Designing an antibody against a DUF4177 protein

A tryptophan on a target loop, lodged between the antibody's heavy and light chains, is the landmark of this site on a DUF4177 domain-containing protein from Bacteroidota. Every structure and outcome here comes from computation, and no affinity has been measured.

Target: MKRFEYKTVKVEPKGFWQTKLDPEELDKILNALGQEGWELVGMQDLAVSGTSWTFHYTFKRTLN

Starting antibody Fv: VH: EVQLVESGGGLVQPGGSLRLSCATSGYTFDDSDIHWVRQAPGKGLEWVASIEVEFSVPNYNQRFKGRFTISLDKSKRTAYLQMNSLRAEDTAVYYCASTTDRDGPYWGQGTLVTVSS VL: DIQMTQSPSSLSASVGDRVTITCRASQSLYAYGKNLLHWYQQKPGKAPKVLISYASRLQSGVPSRFSGSGSGTDFTLTISSLQPEDFATYYCQHVLSKPPTFGQGTKVEIK

Modelled complex:
Amino acid sequence: MKRFEYKTVKVEPKGFWQTKLDPEELDKILNALGQEGWELVGMQDLAVSGTSWTFHYTFKRTLN
Amino acid sequence: EVQLVESGGGLVQPGGSLRLSCATSGYTFDDSDIHWVRQAPGKGLEWVASIEVEFSVPNYNQRFKGRFTISLDKSKRTAYLQMNSLRAEDTAVYYCASTTDRDGPYWGQGTLVTVSS
Amino acid sequence: DIQMTQSPSSLSASVGDRVTITCRASQSLYAYGKNLLHWYQQKPGKAPKVLISYASRLQSGVPSRFSGSGSGTDFTLTISSLQPEDFATYYCQHVLSKPPTFGQGTKVEIK
């Protein structure tokens, strides 16, 4: 019987000098989590009145 | 109070190496990006590199890729710029700066790097 | 890379004069409902200071004689009545993408 743990991370452009999430930067973040055994299972964005972009990435990992 | 303090600048011969440090305090380090910006004497501002602190993700100005490497020591709340194969045109004041969603940019005082025979 | 071109490279003006500095980007900086451009003032020996964010938003503590305008590719910083303490170099910067490049600067000298 397989059991899973879940982790949701907020990924957003940080600060005054970066307002666009670069695909290469996103890949590096996802790969860092992947090296720790996390598998991406979903993504959800949140847009609030044109002020910032926030993305929630939800991962799962097998419990042993 | 937010503080950034650069160090490690100095005189170095062409072809040499130097490591700059940016020690930070007064804010949540993991919430920030740390940037290096340089300014040659009498010249304008040039963005060099940044690192997203939480996941240790570096970004480079393509002009410097392969010679300069940005890194972190989170236990010391410090970012580094390793500069290799230095040339006279790398002579500049090097600033570090920190940005977050709510705050910044906050700048250090700058550290002078002089590349000269 | 996005090129940022400032004009003029330098100027001399008298106290009380209206000064305008322009900045042109090689592509539109309008994204996410904003113009992704900042204006900085730098005095000799000091780090830059933000004056105007997102083309037109005056930063806290910045005198109201400073204003920013423009959209897309063309932007203007205006000092409505130049003061002696406004002697400095002014930079625009885009923050649309990496590298977040600066204009080459405009040096303002007081006659």

H: and L: mark the antibody's chains, each numbered sequentially, and unprefixed residues belong to the target. Trp17 initially sits among H:His35, H:Trp47, H:Trp107 and L:Tyr40, with Phe16 against the light chain. Each step is compared with the reference, the best design so far.

Problem 1. H:Glu52 in CDR-H2 salt-bridges Lys14, and L:Leu96 in CDR-L3 grazes Lys20. Compare the H:E52Y, L:L96E variant with the starting design: which is predicted to bind more tightly?

Solution. The variant, which becomes the reference. H:Tyr52 hydrogen-bonds to the Glu12 backbone and packs against Lys14, Leu21 and Ile29, while L:Glu96 salt-bridges Lys20. Broader packing and the new charge pair probably outweigh the lost salt bridges to Lys14.

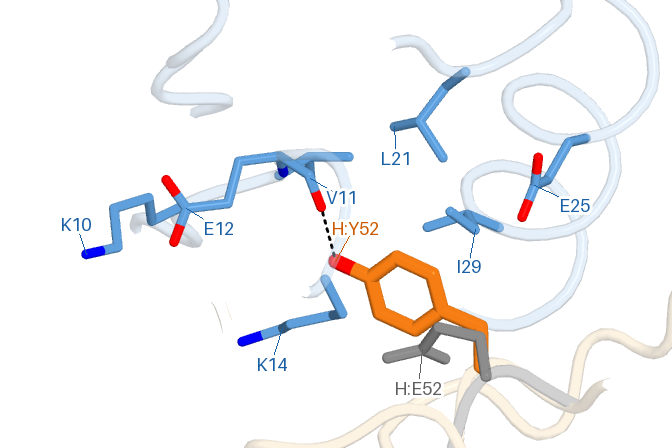
H:E52Y near Glu12, Lys14 and Ile29, with the old side chain gray, the new one orange and target residues blue. Dashes in these pictures mark polar contacts in a single prediction; the description keeps to bonds found in a majority of the models.

Problem 2. In CDR-L3, L:Ser97 has no steady contact, while L:Lys98 engages Gln18 and Glu25. Would L:S97L with L:K98R be expected to bind better or worse?

Solution. About the same, so the reference stays. The leucine only brushes Lys20, and the arginine salt-bridges Asp22 and Glu25. Either positive side chain seems to suit this acidic patch.

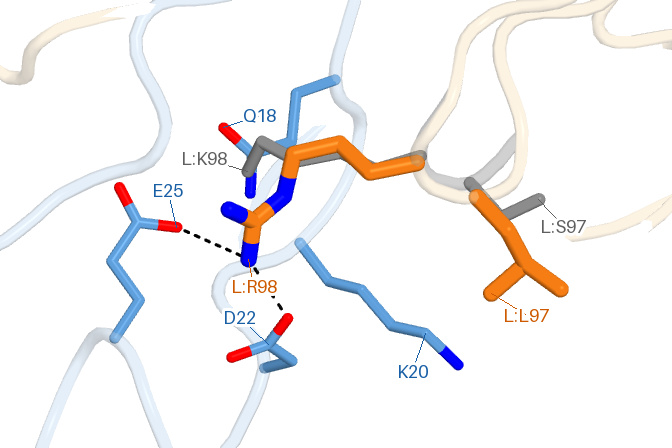
L:S97L and L:K98R with Gln18, Lys20, Asp22 and Glu25.

Problem 3. H:Asp33 in CDR-H1 rests against Lys14, and H:Gly104 in CDR-H3 grazes Phe16. With H:D33R and H:G104T, would you predict a stronger or weaker binder?

Solution. Stronger, and both edits carry forward. H:Arg33 salt-bridges Glu25 and hydrogen-bonds to Gln18 and the Pro13 backbone, while H:Thr104 packs against Phe16. A positive charge near Glu25 and fuller cover for Phe16 may both help.

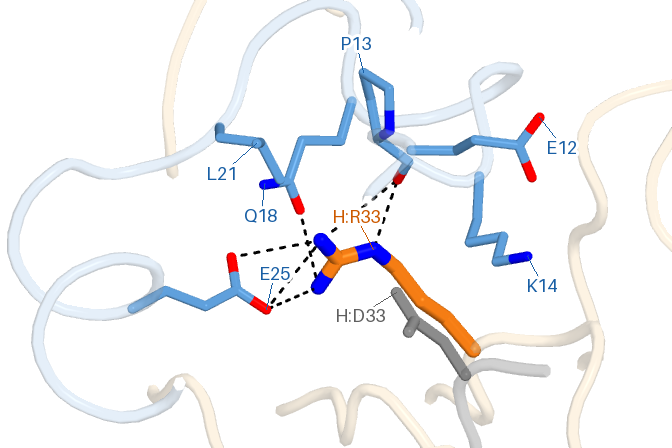
H:D33R with Pro13, Lys14, Gln18 and Glu25.

Problem 4. H:Thr99 in CDR-H3 touches Trp17 and hydrogen-bonds to the Lys14 backbone; L:Leu36 in CDR-L1 touches Thr19 and Thr51. Give a prediction for H:T99S with L:L36W: tighter, looser or the same?

Solution. Looser, so the reference stays. The serine loses both contacts, and the tryptophan reaches only the same threonines. Threonine's methyl group may be missed beside Trp17.

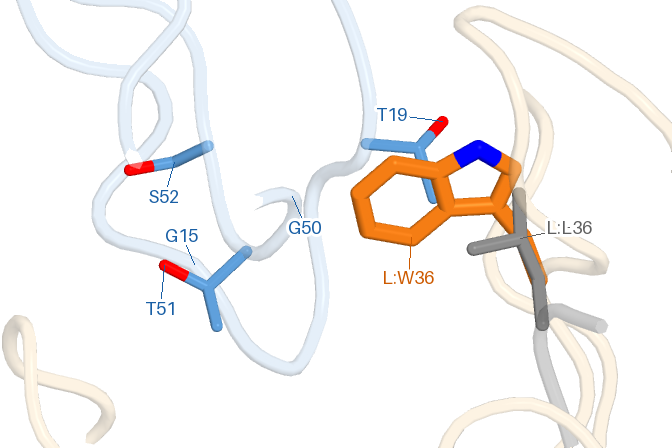
L:L36W near Thr19 and Thr51.

Problem 5. In CDR-H2, H:Phe55 covers Val9, Val11 and Ile29, and H:Val57 touches Glu25 and Lys28. L:Tyr32 in CDR-L1 meets Trp53. Is predicted binding lost with H:F55D, H:V57I and L:Y32N?

Solution. Yes, it falls sharply, and the edits are dropped. The variant cannot be placed reliably, so its contacts are unknown. Putting a charged aspartate on a hydrophobic patch is a plausible cause.

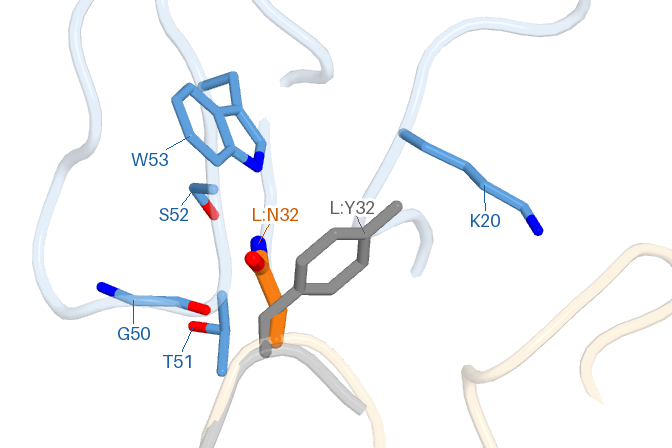
L:Y32N overlaid on the reference pose, near Lys20 and Trp53.

Problem 6. H:Asp103 in CDR-H3 grazes Phe16, framework L:Ser53 packs against it, and L:Tyr32 meets Trp53. Which should bind more tightly in the model, the reference or the H:D103N, L:Y32F, L:S53P variant?

Solution. Neither; they look equivalent, and the reference stays. The Phe16 contacts persist, while L:Phe32 loses Trp53, suggesting that this contact contributes little.

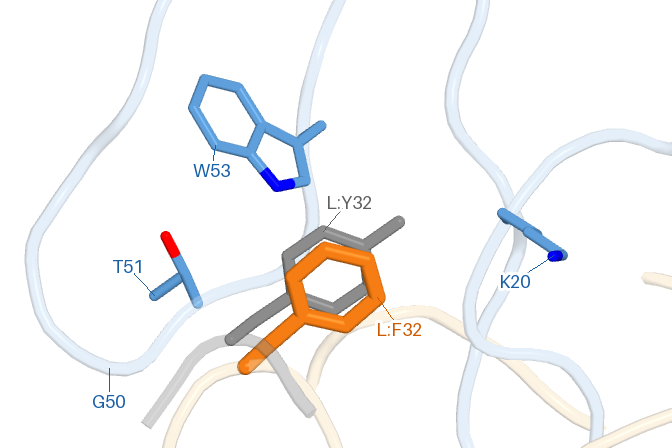
L:Y32F near Lys20, Thr51 and Trp53.

Problem 7. H:Arg33 engages Pro13, Lys14, Gln18 and Glu25, while H:Asp103 grazes Phe16. Would H:R33P with H:D103T be predicted to bind better or worse?

Solution. Far worse, so both are discarded. Proline keeps only the Lys14 packing, and H:Thr103 still just skims Phe16. Losing arginine's hydrogen bonds and salt bridge is the likelier cause.

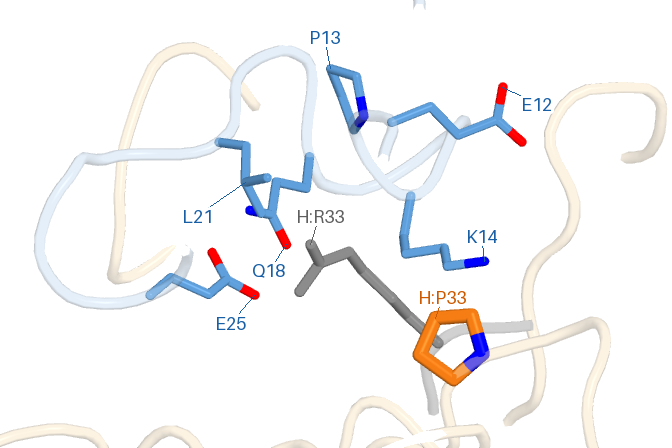
H:R33P with Pro13, Lys14, Gln18 and Glu25.

Problem 8. H:Tyr52 spans Val11, Glu12, Lys14, Leu21 and Ile29; H:Phe55 covers Val9, Val11 and Ile29; L:Tyr32 meets Trp53. Would you expect H:Y52N, H:F55Y and L:Y32P to make a stronger or weaker binder?

Solution. Weaker, and the reference stays. H:Asn52 only hydrogen-bonds to Glu25, H:Tyr55 keeps just Ile29, and L:Pro32 makes no steady contact. Reduced hydrophobic packing probably explains the decline.

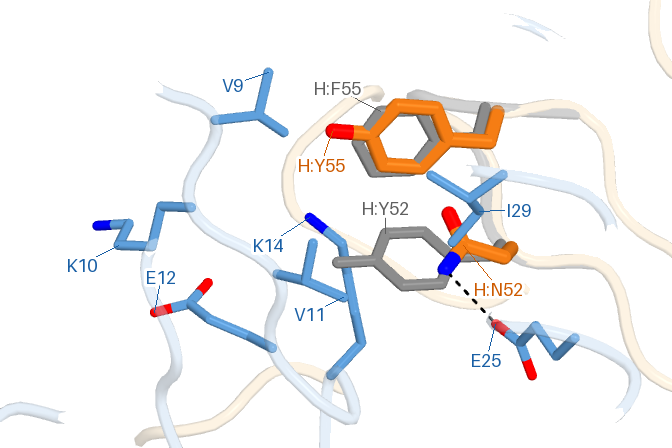
H:Y52N and H:F55Y near Val9, Val11, Glu25 and Ile29.

Problem 9. In CDR-H3, H:Thr100 makes a backbone hydrogen bond with Gly15, and H:Pro105 touches Phe16 and Trp17. L:Leu36 touches Thr19 and Thr51. What is the predicted verdict on H:T100Y, H:P105A and L:L36A: tighter, looser or the same?

Solution. Tighter, and all three carry forward. H:Tyr100 has no steady contact, H:Ala105 keeps both aromatic partners, and L:Ala36 keeps only Thr19. These contacts do not explain the gain. The interface may settle differently, since H:Thr99 now reaches Phe16 and H:Arg33 bonds to the Glu12 backbone.

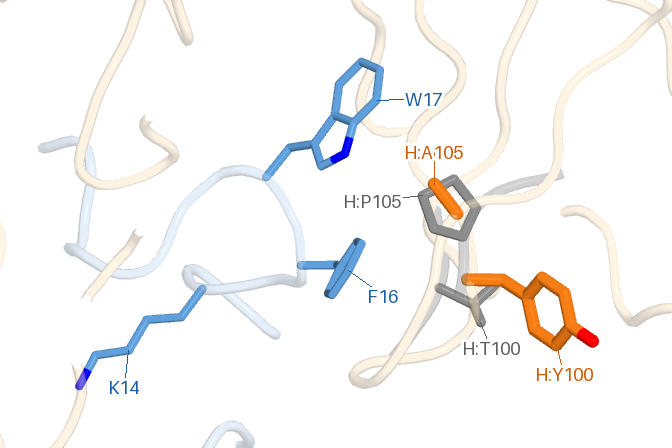
H:T100Y and H:P105A with Lys14, Phe16 and Trp17.

Problem 10. H:Tyr52 now packs against Glu12, Glu25 and Ile29. In CDR-L3, L:Val95 touches Phe16 and Trp17, and L:Glu96 salt-bridges Lys20. Is predicted binding lost with H:Y52R, L:V95G and L:E96L?

Solution. Yes, by a wide margin, so the reference stays. H:Arg52 gains a salt bridge to Glu25, but glycine gives up the aromatic packing and leucine the Lys20 charge pair. Their backbone hydrogen bonds survive, suggesting that the side chains matter.

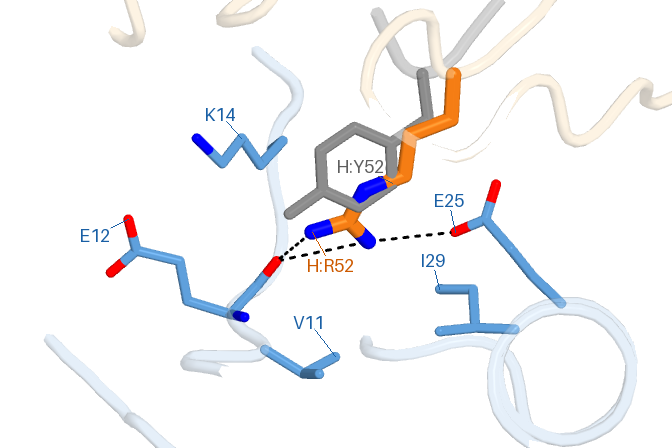
H:Y52R near Glu12, Lys14, Glu25 and Ile29.

Problem 11. H:Asn59 in CDR-H2 hydrogen-bonds to Glu25, and L:Tyr32 now has no steady contact. Which is predicted to bind more tightly, the H:N59K, L:Y32F variant or the reference?

Solution. The reference, which is kept. H:Lys59 trades Glu25 for Gln18 and a salt bridge with Asp22, and L:Phe32 touches Trp53. The loss of H:Arg33's bond to Glu12 and H:Pro58's to Lys28 may outweigh these gains.

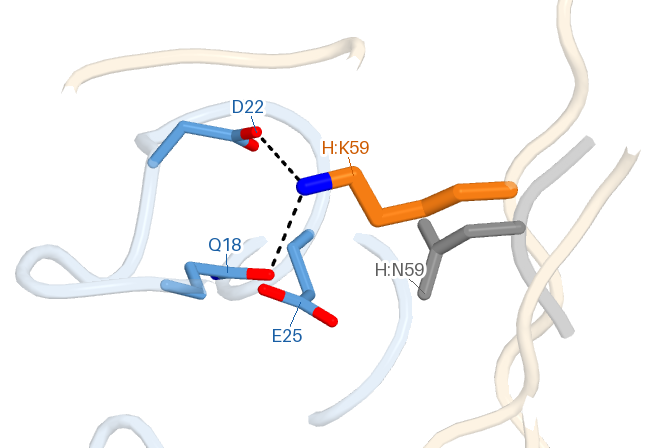
H:N59K with Gln18, Asp22 and Glu25.

Problem 12. H:Tyr52 lies against Glu12, Glu25 and Ile29, and L:Tyr54 in CDR-L2 against Phe16. Would H:Y52R with L:Y54I be expected to bind better or worse?

Solution. Far worse, and neither is kept. The arginine only skims its neighbours, and the isoleucine loses Phe16. Both variants containing H:Arg52 fare badly, hinting that a flexible, charged side chain replaces this ring poorly.

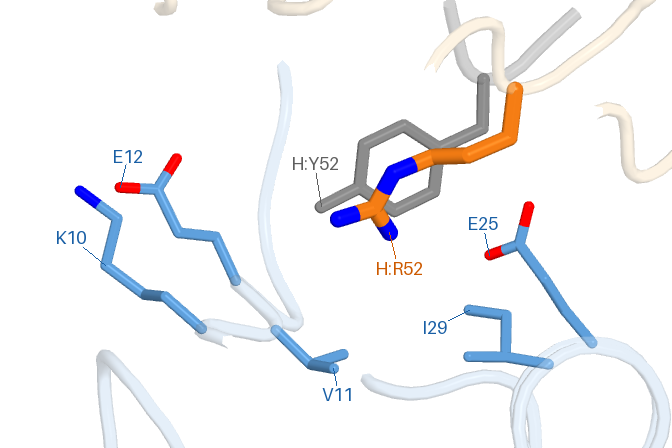
H:Y52R near Val11, Glu12, Glu25 and Ile29.

Problem 13. H:Asn59 bonds to Glu25, and H:Asp101 in CDR-H3 grazes Phe16. With H:N59K and H:D101S, would you predict a stronger or weaker binder?

Solution. Weaker, so the reference stays. H:Ser101 adds a backbone hydrogen bond with Phe16, but the lysine again turns to Gln18 and Asp22. The same Glu12 and Lys28 bonds disappear, which may be the cost.

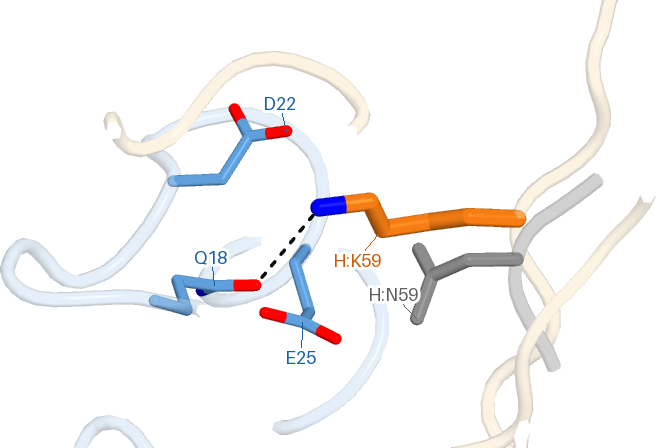
H:N59K beside Gln18, Asp22 and Glu25.

Problem 14. H:Asn59 bonds to Glu25, while H:Tyr100 has no steady partner. Give a prediction for H:N59K with H:Y100E: tighter, looser or the same?

Solution. Looser, and the edits are dropped. H:Glu100 gains a backbone bond with Phe16, the lysine repeats its contacts, and H:Arg102 loses its Glu12 salt bridge. Declines with three different companion edits implicate H:N59K, although it is never tried alone.

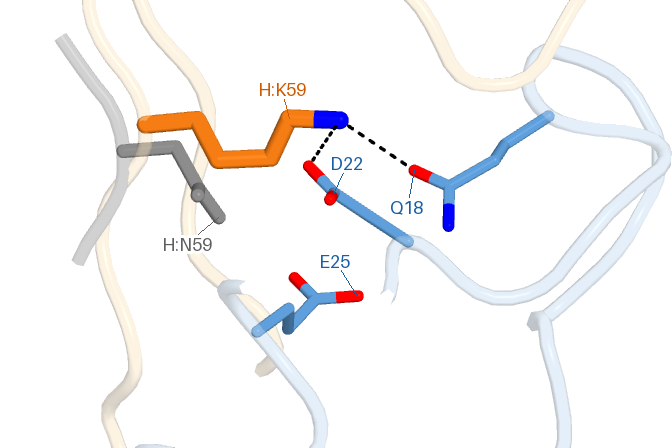
H:N59K near Gln18, Asp22 and Glu25.

Problem 15. H:Val57 touches Glu25 and Lys28, L:Glu96 pairs with Lys20, and L:Pro100 in CDR-L3 grazes Trp17. Is predicted binding lost with H:V57E, L:E96S and L:P100L?

Solution. Yes, it declines, and the reference stays. L:Leu100 packs against Trp17, but H:Trp47 loses that contact. H:Glu57 keeps only Lys28, and L:Ser96 gives up the salt bridge and backbone bonds, a likely contributor.

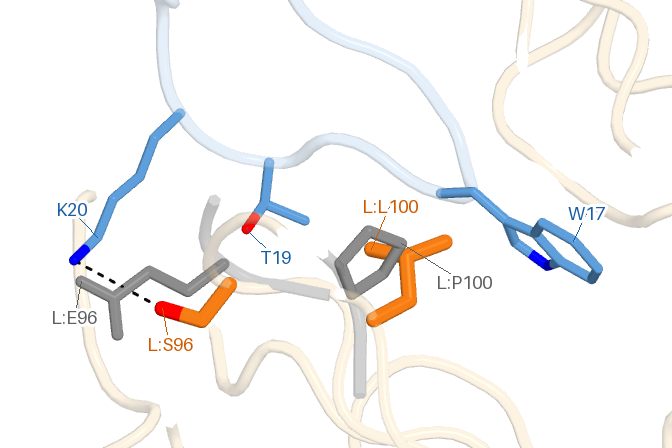
L:E96S and L:P100L with Trp17, Thr19 and Lys20.

The best design comes from step 9 and combines H:D33R, H:E52Y, H:T100Y, H:G104T, H:P105A, L:L36A and L:L96E. It is predicted to bind far better than the start, with moderate confidence in the modelled interface.

Final design: VH: EVQLVESGGGLVQPGGSLRLSCATSGYTFDDSRIHWVRQAPGKGLEWVASIYVEFSVPNYNQRFKGRFTISLDKSKRTAYLQMNSLRAEDTAVYYCASTYDRDTAYWGQGTLVTVSS VL: DIQMTQSPSSLSASVGDRVTITCRASQSLYAYGKNALHWYQQKPGKAPKVLISYASRLQSGVPSRFSGSGSGTDFTLTISSLQPEDFATYYCQHVESKPPTFGQGTKVEIK

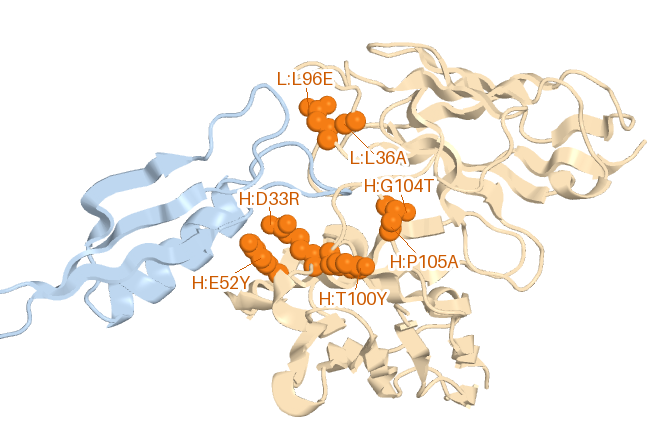
The final complex, with the target pale blue, the antibody pale orange and changed side chains as orange spheres.

Because edits come in groups, individual preferences are inferences. The predictions favor enclosing Phe16 and Trp17 between the chains, with threonine at H:99, valine at L:95 and tyrosine at L:54. They favor tyrosine at H:52 and phenylalanine at H:55 over the surface around Val9, Val11 and Ile29. Among polar contacts, they favor arginine at H:33 and asparagine at H:59 facing Glu25, glutamate at L:96 facing Lys20, and a positive side chain at L:98 near Asp22.

The changes to avoid are charged or small replacements for the CDR-H2 rings, proline at H:33, lysine at H:59, and trimming H:99 or L:95. A new salt bridge is no guarantee of better predicted binding when it comes at the expense of existing packing or hydrogen bonds.